Biochemist: The target is a Sushi domain-containing protein from Euteleosteomorpha, possibly just part of it. Where does our 63-residue minibinder sit?

Target: MSSALHKHVLKMVLLPPLAVSCGVPSAPANGGVLAADYSVGTRVTYFCNSGYRLSSKELTTTVCQPDGTWSNHNKIPRCIVISCGDLPTPPNGKKIGTQTTFGASAIFSCNLGYMLTGSTVRECLLSGLWSGMDTQLCVCVSGHCGIPEQIVNGQSKIEHGNFTFGSVVFYDCNPGYYLFGSSVLTCQPMGQWDKPLPECIGKLEIEFRETKDSGMSFIMFQIL

Starting binder: DMEQQAENLLQLLQNLKAEAESGDDDSPYDVEDVAKTIQDFARKAAERGYGEELRRVFERVRR

Structural biologist: Two binder helices and their connecting loop cover a face built largely of strands. Target L34, T45, F47 and L54 offer packing surfaces, flanked by charged D37, R43, R53 and K57. All the structures and binding effects we discuss are computed, not measured.

Biochemist: With that binder as the reference, what does E19V/S27G/Y29F do?

Structural biologist: Predicted affinity is far lower, with no reliable pose, so new contacts cannot be read. Binder E19 loses the charge that pairs with target R53. In the loop, S27 only grazes the target, while Y29, lying against target T45 and L54, loses its hydroxyl.

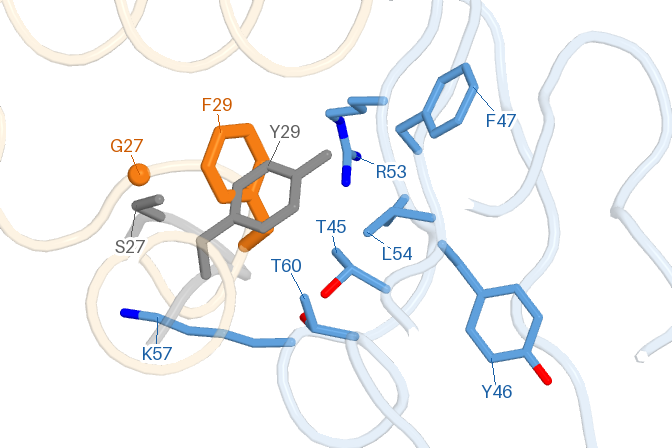
Y29F and S27G near target T45, R53, L54 and K57, with old side chains gray, new ones orange and target residues blue. Throughout, dashed lines are the polar contacts of just the one model drawn; the description keeps to bonds found in a majority of the models.

Biochemist: And S27Y/K44N?

Structural biologist: It is expected to hurt badly. Neutral asparagine cannot keep the salt bridge from binder K44, in the second helix, to target D37, and tyrosine may crowd the loop.

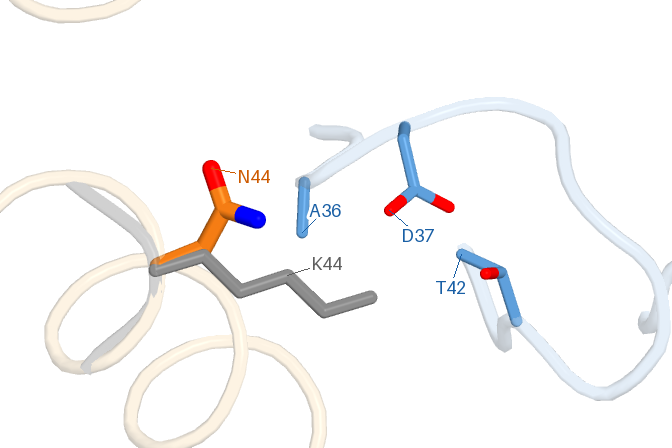
K44N, laid onto the reference pose, near target A36, D37 and T42.

Biochemist: What about S22E/D24I/P28G?

Structural biologist: Predicted affinity is higher, and this becomes the reference. Binder position 22, ending the first helix, had no steady contact; glutamate now rests on target L126 and hydrogen-bonds to the backbone of L126 and S127. Binder I24 trades a salt bridge with target R53 for packing on S127, and E19 loses its R53 bridge too. G28 gives up proline's packing on target R53, L54 and K57, perhaps freeing the loop: binder Y29 shifts from target T45 to F47 and T60, and binder D30 gains a backbone hydrogen bond to T60. No single replacement can take the credit.

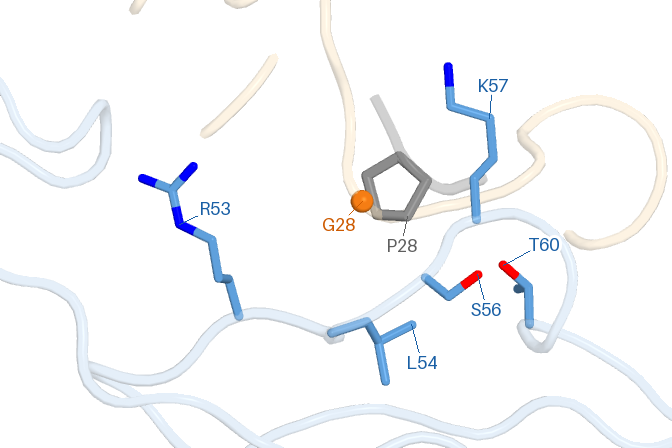
P28G near target R53, L54, K57 and T60.

Biochemist: How does Y29P/I38M/F41Y fare?

Structural biologist: It is predicted to destabilize the complex greatly, leaving no convincing pose. Proline removes the ring lying against target F47, L54 and T60. Binder I38 hardly reaches the target, but F41 covers target L34, A35 and A36, a nonpolar patch that may not suit a hydroxyl.

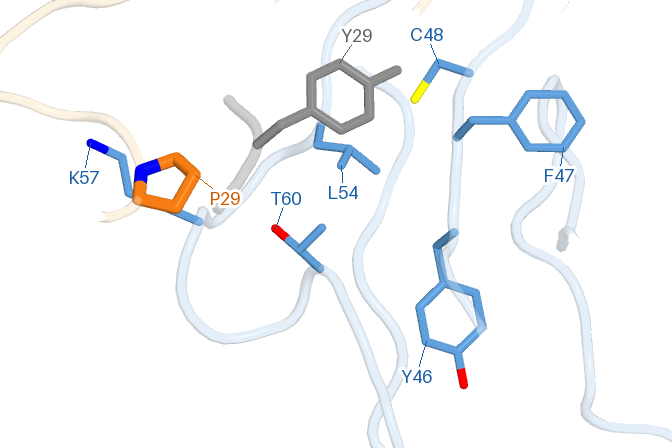
Y29P, placed on the reference pose, near target F47, L54 and T60.

Biochemist: Suppose we take E19R/Y29R.

Structural biologist: Predicted affinity drops steeply. Binder E19 now only brushes target L126, so I suspect position 29, where a flexible, charged chain replaces a well-packed ring.

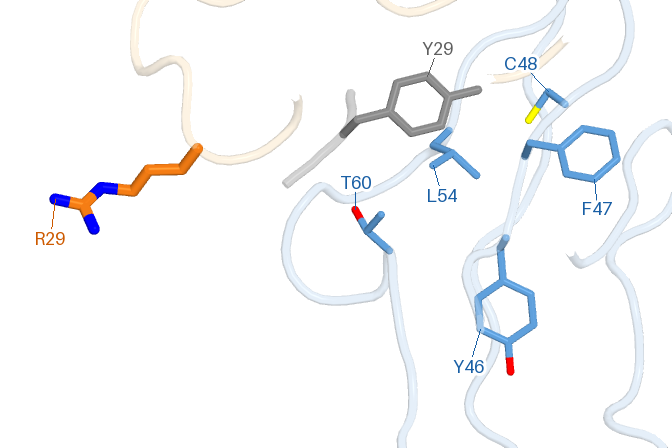
Y29R, overlaid on the reference pose, near target F47, C48 and L54.

Biochemist: What happens with L12R/E22R/R48K?

Structural biologist: That should hurt considerably, according to the prediction. Arginine brings charge to where binder L12 meets target T45 and F47, and cannot accept hydrogen bonds as E22 can. Lysine keeps the charge that binder R48 offers target D37, but may miss its hydrogen bond to the A36 backbone.

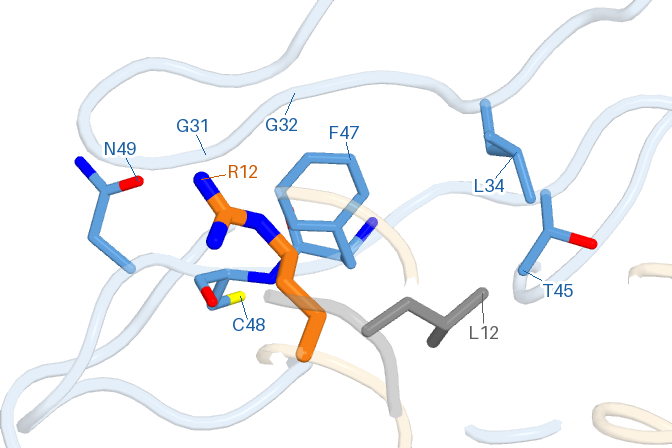
L12R, laid onto the reference pose, near target L34, T45 and F47.

Biochemist: And E7R/Q14R/D33E/V34P?

Structural biologist: The modelled complex is much less stable. Binder E7 and Q14 have no lasting contacts, and glutamate retains the charge that D33 presents to target R43. Proline may distort the second helix where binder V34 rests on target T45.

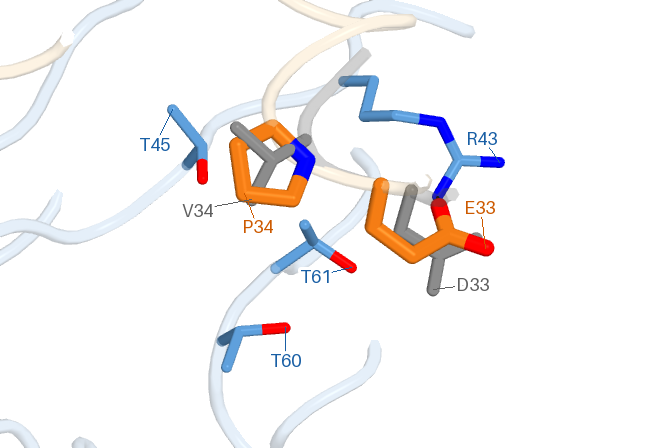
D33E and V34P near target R43, T45 and T61.

Biochemist: What does Q5L/Y29R give?

Structural biologist: Much lower predicted affinity. Leucine cannot make the hydrogen bond from binder Q5, in the first helix, to the backbone of target A35. Y29R recurs with a different partner, which strengthens the suspicion without isolating it.

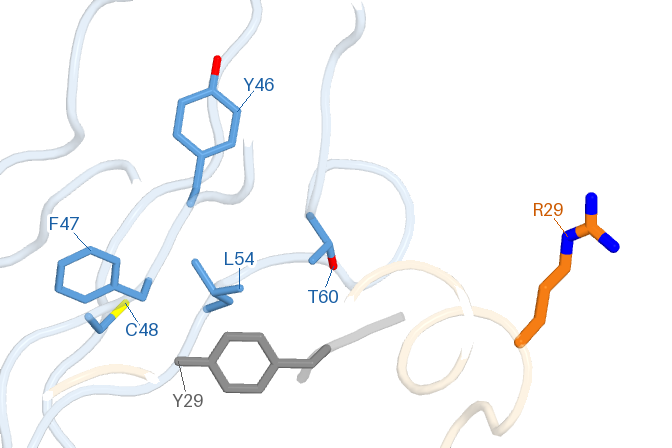
Y29R, placed on the reference pose, near target Y46, F47 and L54.

Biochemist: How about E22Q/I24V/Y29W/V34A?

Structural biologist: Together they are expected to hurt severely. Binder E22 loses its charge, I24 and V34 shrink where they meet target S127 and T45, and tryptophan may be too broad for the space Y29 fills.

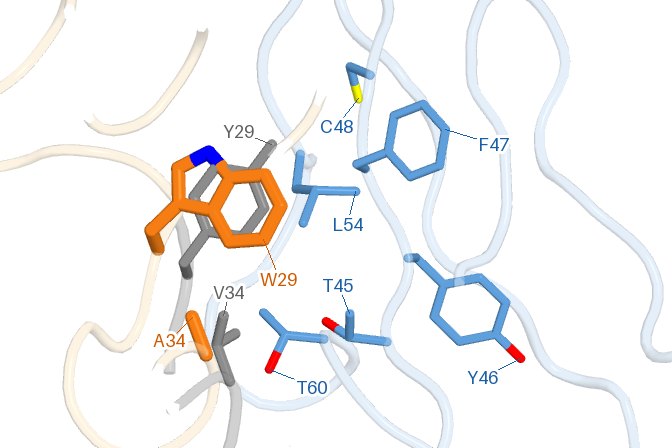
Y29W and V34A near target T45, F47, L54 and T60.

Biochemist: And Q11K/R48Q?

Structural biologist: Predicted affinity falls sharply. Lysine puts a charge where binder Q11 lies on target F47, and glutamine forfeits the salt bridge from binder R48 to target D37. Either could matter.

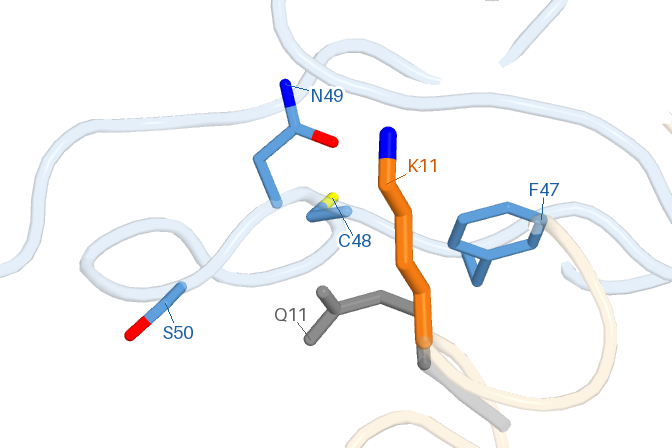
Q11K near target F47, C48, N49 and S50.

Biochemist: What does D1Q/E7Q do?

Structural biologist: It is expected to help, and both replacements enter the reference. Binder D1 only skims target Y38, and neither glutamine makes a steady contact. Two negative charges disappear, but the contacts do not explain the gain.

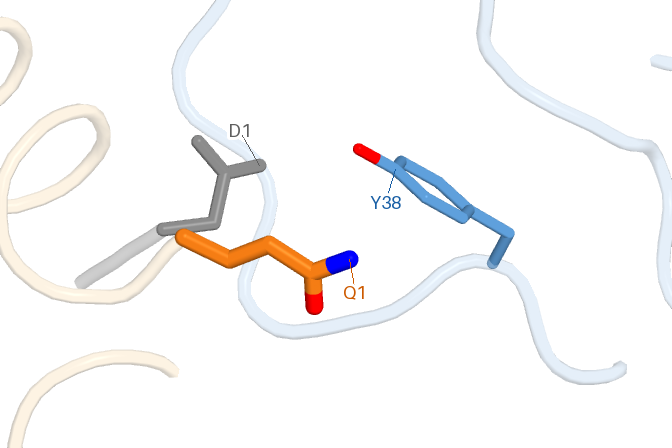
D1Q near target Y38.

Biochemist: What about Q11E/E19N/E22R/T37Q?

Structural biologist: The prediction is strong destabilization. Binder Q11 gains a charge beside target F47, E19 loses little contact, and E22 reverses charge at target L125 to S127. Binder T37 fits against target V44 and T45 and hydrogen-bonds to T45, an arrangement that longer glutamine may not preserve.

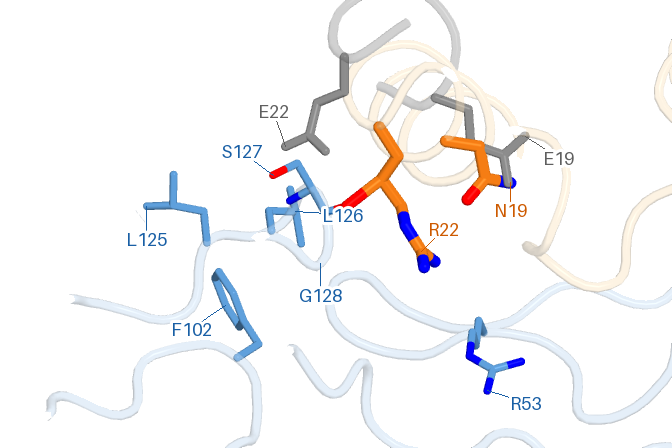
E22R and E19N near target R53, L125, L126 and S127.

Biochemist: And L9E/E22K/G28Y?

Structural biologist: Predicted affinity is far below the reference. Glutamate places charge where binder L9 packs against target L34, and lysine cannot accept hydrogen bonds at position 22. Tyrosine adds bulk where G28 barely reaches the target, with unclear effect.

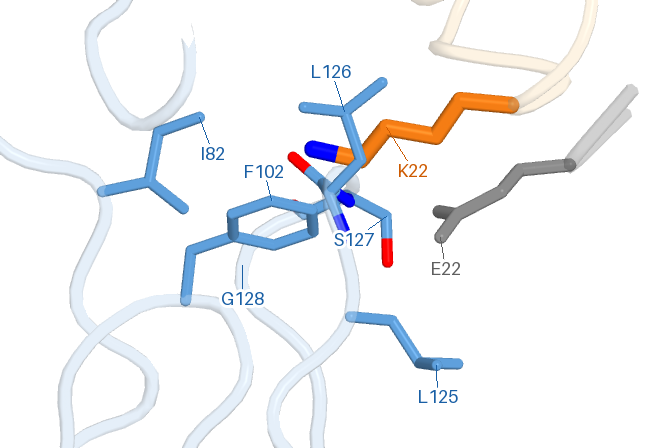
E22K, overlaid on the reference pose, near target L125, L126 and S127.

Biochemist: How does L9F/Q11Y/E19V/Y29E do?

Structural biologist: It is expected to hurt a great deal. Larger rings replace binder L9 and Q11 against target L34 and F47, while E19 has little contact to lose. Glutamate at 29 probably suits target F47 and L54 poorly.

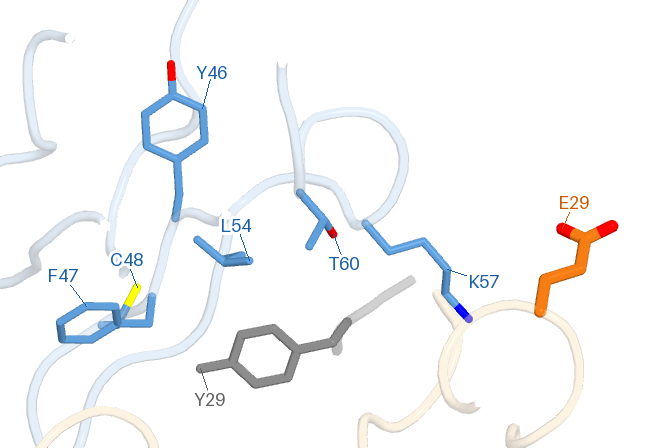
Y29E, laid onto the reference pose, near target F47, L54 and T60.

Biochemist: And A6L/D26W/G28W/D33P?

Structural biologist: This is predicted to stabilize the complex and becomes the reference. Binder W26 exchanges a salt bridge with target K57 for packing on S127. Where G28 made only glancing contact, W28 lies against target R53 and S127 and hydrogen-bonds to the L126 backbone. Binder I24 loses its packing there, while E22 gains a hydrogen bond to target S127 and Y29 one to the backbone of target C48. Binder P33 still touches target R43 and T61 without the salt bridge, and position 6 stays clear of the target. The tryptophans' broad rings plausibly repay the lost charge pairs, though neither is tested alone.

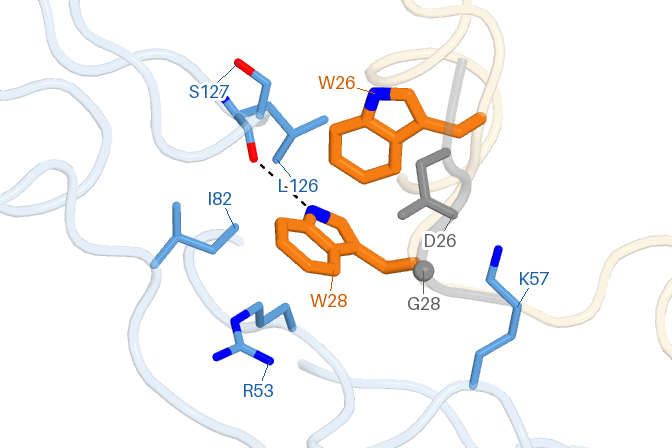
G28W and D26W near target R53, K57, L126 and S127.

Biochemist: What does N8D/E19D/F41A do?

Structural biologist: Predicted affinity is much lower, with no dependable pose. Binder N8 touches target F47 and hydrogen-bonds to the backbone of target V33, and aspartate lacks its donor group. Binder E19, now against target L126, shortens, and alanine at 41 would uncover target L34 to A36.

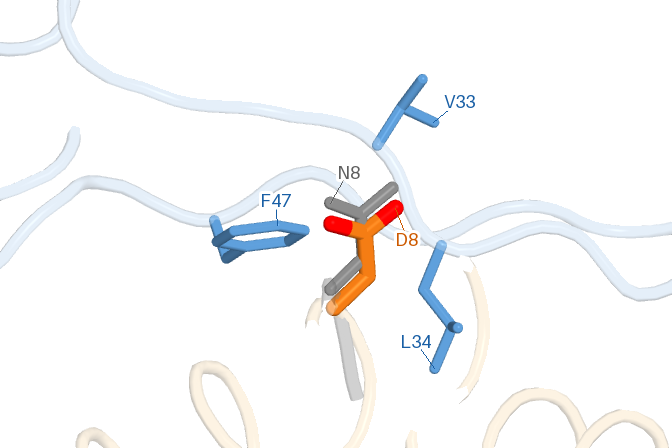
N8D near target V33, L34 and F47.

Biochemist: Which design is best overall?

Structural biologist: The one carrying D1Q/A6L/E7Q/S22E/D24I/D26W/P28W/D33P. Its predicted affinity is far above the start, and its interface is modelled with confidence.

Final binder: QMEQQLQNLLQLLQNLKAEAEEGIDWSWYDVEPVAKTIQDFARKAAERGYGEELRRVFERVRR

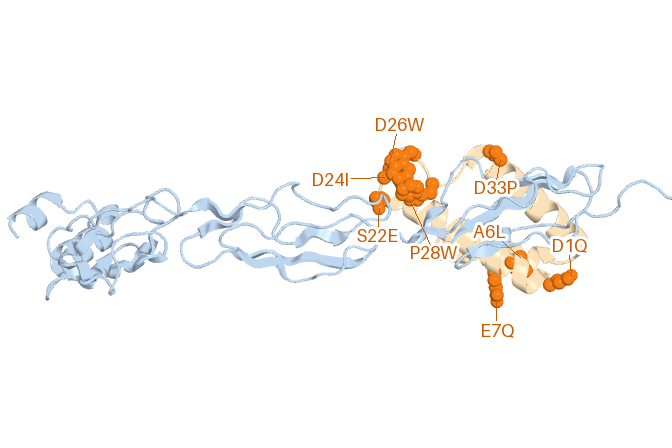
The whole final complex, with the target pale blue, the binder pale orange and side chains that differ from the start as orange spheres.

Biochemist: So what does this target want from a binder?

Structural biologist: The predictions favor nonpolar cover for its strands: binder L9 and F41 on target L34, L12 and V34 on target T45, and Y29 on target F47 and L54. Around these, binder Q5, N8 and N15 hydrogen-bond to target backbone, T37 to target T45, and positive K44 and R48 pair with target D37. At target L125 to S127, they favor glutamate at binder 22 with tryptophans at 26 and 28. The starting salt bridges to target R43, R53 and K57 appear dispensable.

They argue against replacing binder Y29 or E22, putting charge at 9, 11 or 12, or removing the charges facing target D37. Every design combines several replacements, so these preferences for individual positions remain inferences.